The starting design is an 84-residue minibinder that rests its first and third helices against the bacterial endoribonuclease YoeB. None of the binders here has been made or tested, and all structures and binding effects are predictions.

Target: MSKKRSKKLSKSPESPSNESLEQLDRSSVFEPDFREDLRFWIESDRKVALRIMDLVEAVMRDPFDGIGKPEPLKYLAANTWSRRITDEHRLVYEVYRDRVKFLQARFHYSR

Starting binder: GVEGMSPDEKRKYDRALRLLLIELHDKLKAYDEAVETGLSSAEEVRAMALDIMSFIRGIFERFEVPEASARQMRADYPVLKAAV

Computed backbone of the complex, before any changes:
């Protein structure tokens, strides 16, 4: 769901948006894996932690466009997206009508 | 199956599957780029496809992947049909 467009007042019963100028108000949900990953970056590389927060803010403004090359992740739940933190690490999140769930912010290669 | 898992066990299962599917996404993107740019030899492209098929088989042996996802994989990458 990218840019909202609404030409009408909020009295339309079936319209998904009743505000012409605002993004949907979503809350942020930070899942345990994301919180663990952010803590890792705060302790090991503060610049990466700050970039993650920049990406989080950009996601909340528009989950589908902005910095970090947002991409839908096929083969996961249809509403799963990623943004690039670095060449190797991704911010992964799920987009709902009322919230965004931040799932992880680090890749561990395990074999 | 996932039935009967504790909340913690389900969370670990979901995280493991999510990480593997994200890694699969990255492998498929690299494969697409190799095909699209023409910078990789045909031999290298075939090796990438075989690696991806092996990776997918490993996922399907350990996890219940939704049928819709498997169908979409086969539609997007016919070369991988034997693994999906």

Binder helix 1 runs from target D33, past strand residues L103 and Q104, to the target loop spanning E71 to L76. Helix 3 meets that loop at K74 and Y75. Every swap is made in the binder, on the current lead, which at first is the starting design.

What does R18F do? In helix 1, R18 forms a salt bridge with target D33, lies against L103 and hydrogen-bonds to Q104.

Result: Predicted affinity decreases sharply, and no reliable pose emerges. The likely cause is that phenylalanine offers neither a charge nor a hydrogen bond.

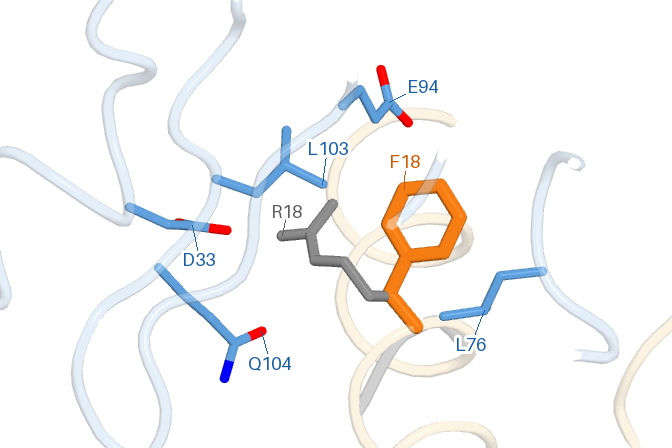
R18F overlaid on the earlier pose, with the old side chain gray, the new one orange, and target residues including D33, L103 and Q104 blue. In every panel, a dashed line is a polar contact in that particular model; the discussion ignores those that don't recur across predictions.

How does D76K fare? In helix 3, D76 pairs with target K74 and hydrogen-bonds to Y75.

Result: The variant is far less likely to bind, by the model, which cannot place it with confidence. Lysine probably turns attraction to target K74 into repulsion.

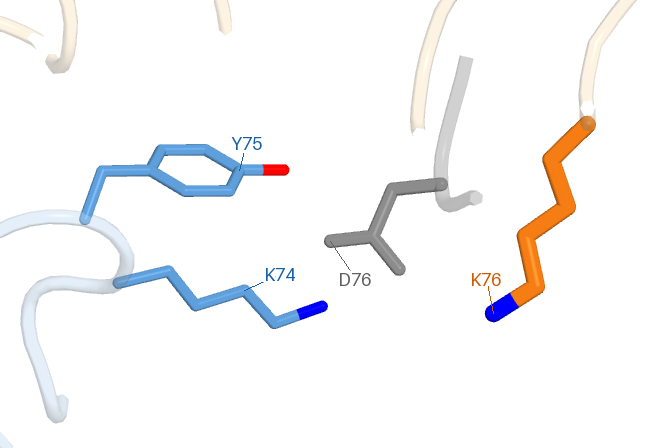
D76K overlaid on the earlier pose, beside target K74 and Y75.

Binder H25, in helix 1, rests on target L73. What follows from H25F?

Result: The swap is predicted to weaken binding greatly, leaving the pose uncertain. The site may need histidine's compact ring and polar nitrogens.

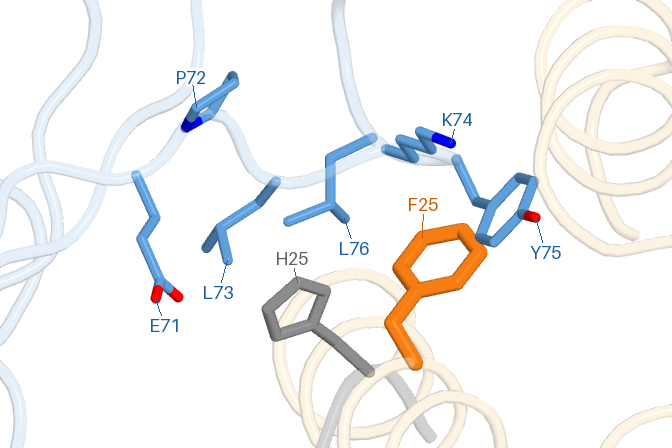
H25F overlaid on the earlier pose, along target E71 to L76.

What about L19D with D32E, both in helix 1? L19 only grazes target Q104, and D32 has no lasting contact.

Result: Predicted affinity increases greatly, and both swaps enter the current lead. D19 hydrogen-bonds to target Q104 and lies against F107, while E32 has no steady partner. Binder R11 gains target P32, and binder L21 and L24 gain target Y75, though binder S69 stops packing there. The new hydrogen bond plausibly helps, but this variant cannot separate the two swaps.

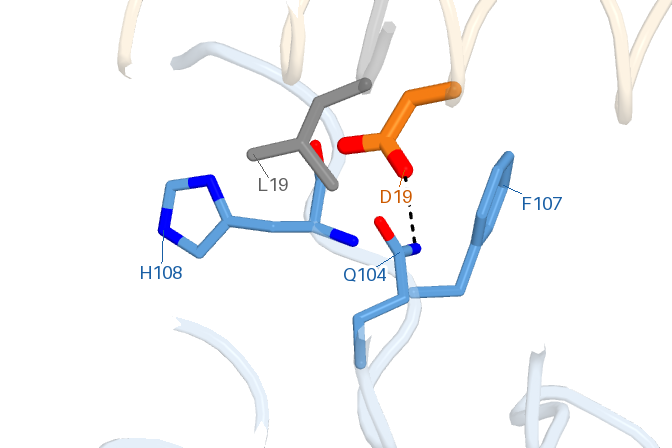
L19D with target Q104, F107 and H108.

In helix 1, L21 now touches target Y75 and L76. How does L21W change things?

Result: By the model, binding is much less likely. W21 keeps both neighbours and binder A16 reaches target Y109, but binder L24 loses target Y75, and binder H25 loses hydrogen bonds to target E71 and the K74 backbone. The bulky ring seems to unseat the loop.

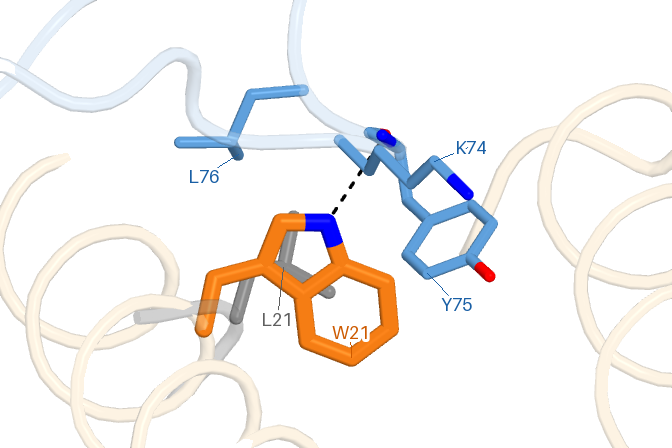
L21W with target K74, Y75 and L76.

What is the effect of D26M? In helix 1, D26 pairs with target R90 but also sits near the negative E71.

Result: Predicted affinity is about unchanged, and the current lead keeps D26. M26 leans on target R90, and binder E23 gains target F107. Added packing and reduced repulsion may offset the lost salt bridge.

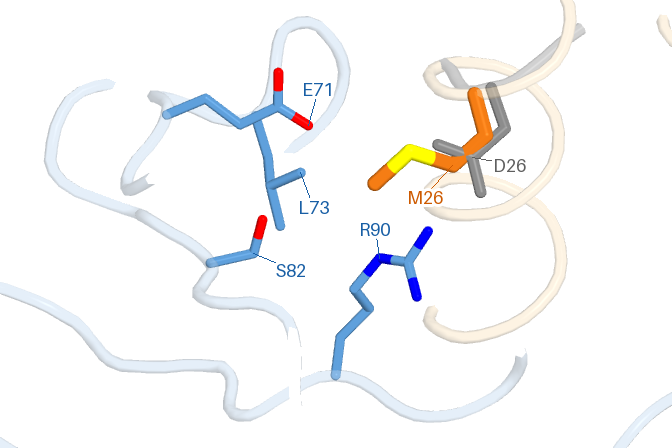
D26M with target E71, L73 and R90.

What happens with H25Y and Q72R together? H25 touches target E71, L73 and Y75, and hydrogen-bonds to E71 and the K74 backbone. Binder Q72, in helix 3, lies against target K74 and Y75.

Result: The pair is predicted to weaken binding severely. Y25 retains only target L73, and although R72 adds a bond to the target K74 backbone, binder L21 and L24 lose target Y75. Losing histidine's bonds would fit H25F too, but Q72R may share the blame.

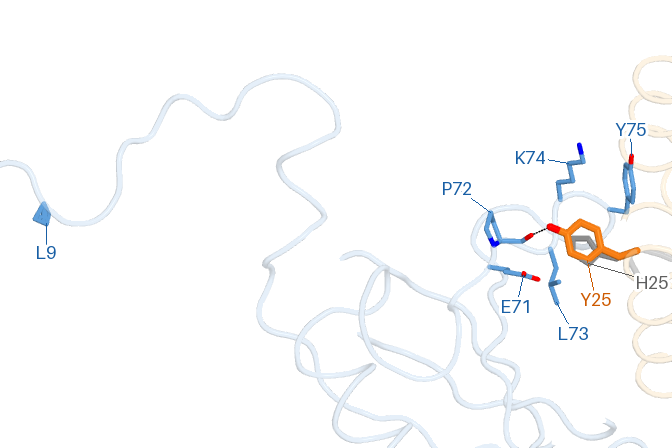
H25Y with target E71, L73, K74 and Y75.

How do L21V and E23F fare in helix 1? L21 contacts target Y75 and L76, while E23 just brushes target F107.

Result: Predicted affinity decreases. V21 keeps both contacts and F23 meets target F107 and Y109, but binder H25 and Q72 lose packing against target Y75 and K74, respectively. Looser packing at the loop may outweigh the gains, though neither swap is isolated.

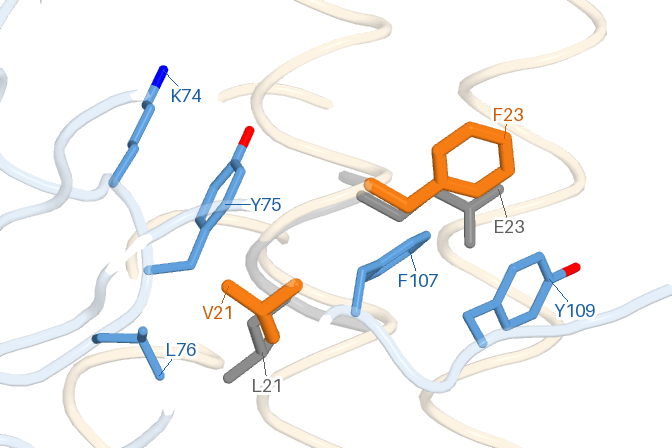
L21V and E23F with target Y75, L76, F107 and Y109.

What comes of R18N with V79L? In the current lead, R18 engages target D33, L76, L103 and Q104. Binder V79, in helix 3, has no regular target partner.

Result: This variant is less likely to bind, by the model. N18 touches only target L76, and L79 makes no steady contact. Asparagine, short and neutral, probably cannot replace arginine's polar links.

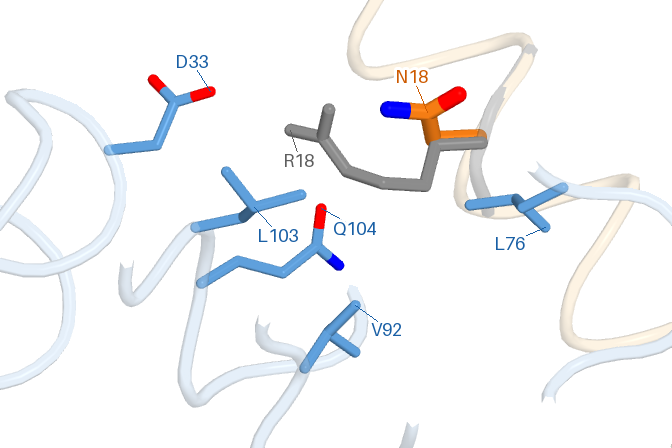
R18N with target D33, L76, L103 and Q104.

And R18M with S69F? R18 has the same partners, and S69, in helix 3, hydrogen-bonds to the target Y75 backbone.

Result: There is a large decrease in predicted affinity. M18 rests against target V92 and Q104, and F69 against target Y75. Both swaps trade polar bonds for packing, so either could be costly.

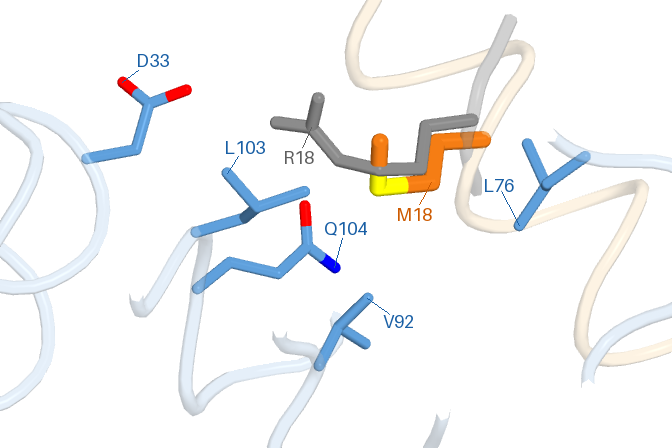
R18M with target D33, V92 and Q104.

What if R18M comes with L21Y? These replace the arginine paired with target D33 and the leucine against target Y75 and L76.

Result: Binding is predicted to weaken greatly. M18 touches target L76 and V92, and Y21 keeps leucine's neighbours, but binder I22 and L24 lose target L73 and Y75, respectively. The missing salt bridge and crowding at the loop may both contribute.

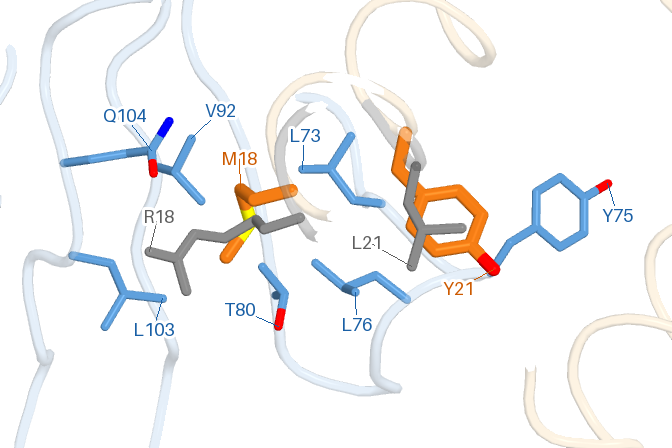
R18M and L21Y with target Y75, L76, V92 and Q104.

Binder L24, in helix 1, sits against target Y75. What does L24K do?

Result: The model makes binding far less likely and finds no dependable pose. A charge is probably hard to bury where leucine covered the ring.

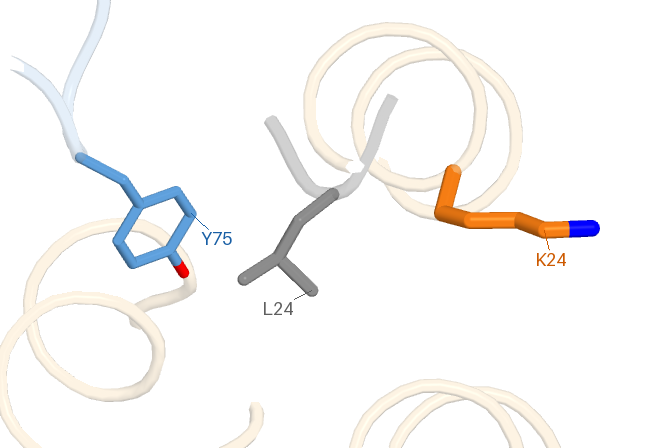
L24K overlaid on the earlier pose, beside target Y75.

How does R18Q with L24F compare? R18 bonds to target D33 and Q104, and L24 contacts target Y75.

Result: Predicted affinity decreases steeply. Q18 keeps target L76 and the Q104 hydrogen bond but loses D33. F24 still meets target Y75, while binder L21 no longer does. Lost charge, added bulk or both could be responsible.

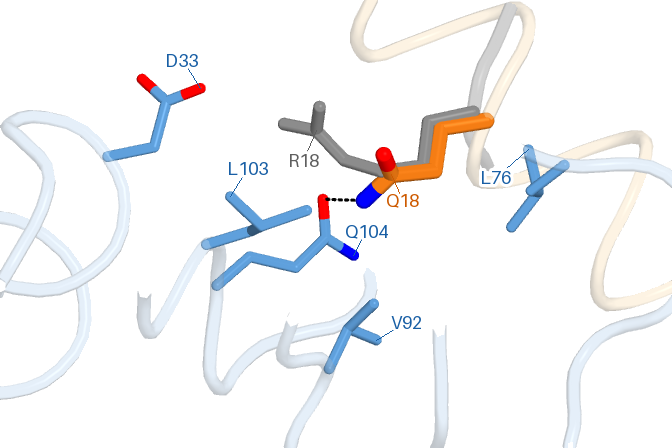
R18Q with target D33, L76 and Q104.

What follows from R18Y with D26Q? The old residues form salt bridges with target D33 and R90, respectively.

Result: The variant is much less likely to bind, by the model, and its placement is unresolved. Since D26M was tolerated and R18F was not, losing arginine is the likelier cause.

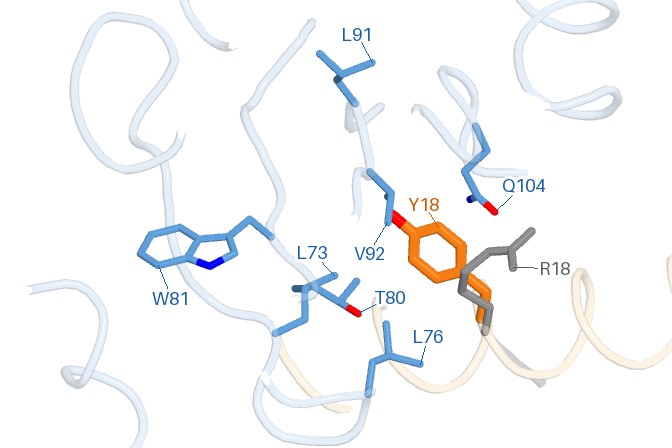
R18Y overlaid on the earlier pose, near target L76, V92 and Q104.

Binder L28, in helix 1, lies against target K74 and Y75. What is the effect of L28S?

Result: The swap is predicted to strengthen binding and joins the current lead. S28 hydrogen-bonds to both residues while still touching target Y75, and binder I22 gains target R90. A small hydroxyl side chain apparently suits the loop's polar groups.

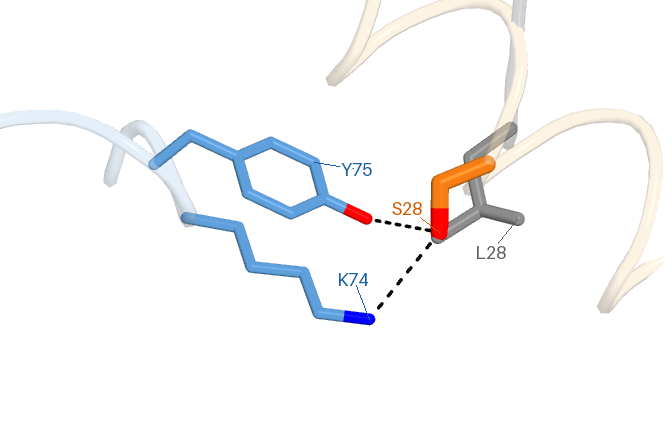
L28S with target K74 and Y75.

What does L24Y do to the current lead, where L24 still rests on target Y75?

Result: Predicted affinity decreases. Y24 keeps that contact, but target K74 loses its hydrogen bond to binder S28 and its salt bridge to binder D76. The larger ring may disturb this network.

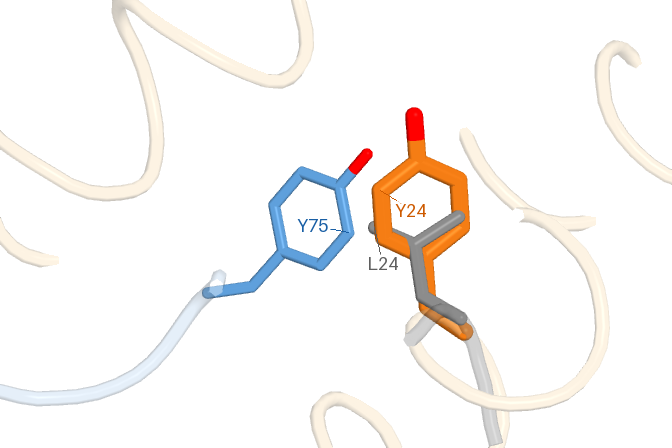
L24Y with target Y75.

How does the reversal D19L fare? D19 touches target F107 and hydrogen-bonds to Q104 and the backbones of H108 and Y109.

Result: It is predicted to weaken binding, so D19 stays. L19 retains only target F107. This single swap supports a contribution from aspartate itself, probably through its hydrogen bonds.

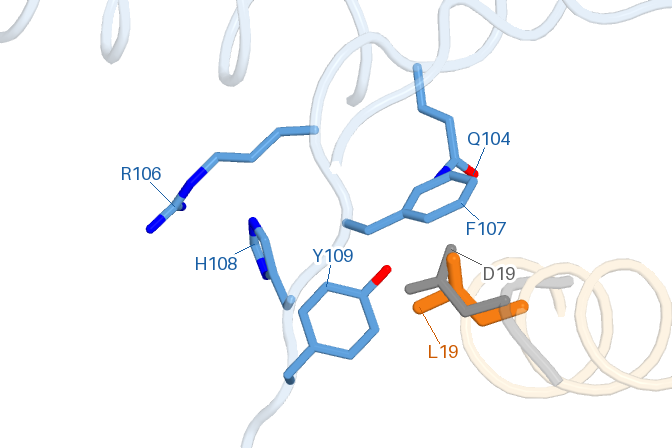
D19L with target Q104, F107, H108 and Y109.

The best design overall carries L19D, L28S and D32E. Its predicted affinity is far above that of the start, and its interface is modelled with confidence.

Final binder: GVEGMSPDEKRKYDRALRDLLIELHDKSKAYEEAVETGLSSAEEVRAMALDIMSFIRGIFERFEVPEASARQMRADYPVLKAAV

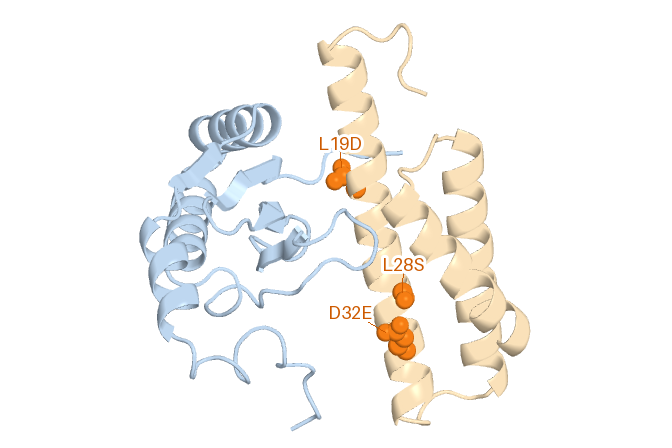
The final complex, with the target pale blue, the binder pale orange, and L19D, L28S and D32E as orange spheres.

The predictions favor a binder that holds two regions of YoeB. At the first, binder R11, R15 and R18 supply positive charge to the acidic patch of target D33, E36 and D37. Position 18 appears to need arginine's reach and charge, as every variant replacing it has lower predicted affinity. Beside it, aspartate at 19 accepts hydrogen bonds from target Q104 and the nearby backbone.

The second region is the target loop around K74 and Y75. Here the predictions favor medium-sized leucines at binder positions 21 and 24, hydrogen-bonding histidine at 25, a small serine at 28 and an acid at 76. Binder E32 also pairs with target K74 in the final model, though its own contribution is untested, and position 26 accepts either aspartate or methionine. By the model, the things to avoid are large aromatic replacements at 21, 24 and 25, positive charge at 24 or 76, and extra packing that costs the loop its hydrogen bonds.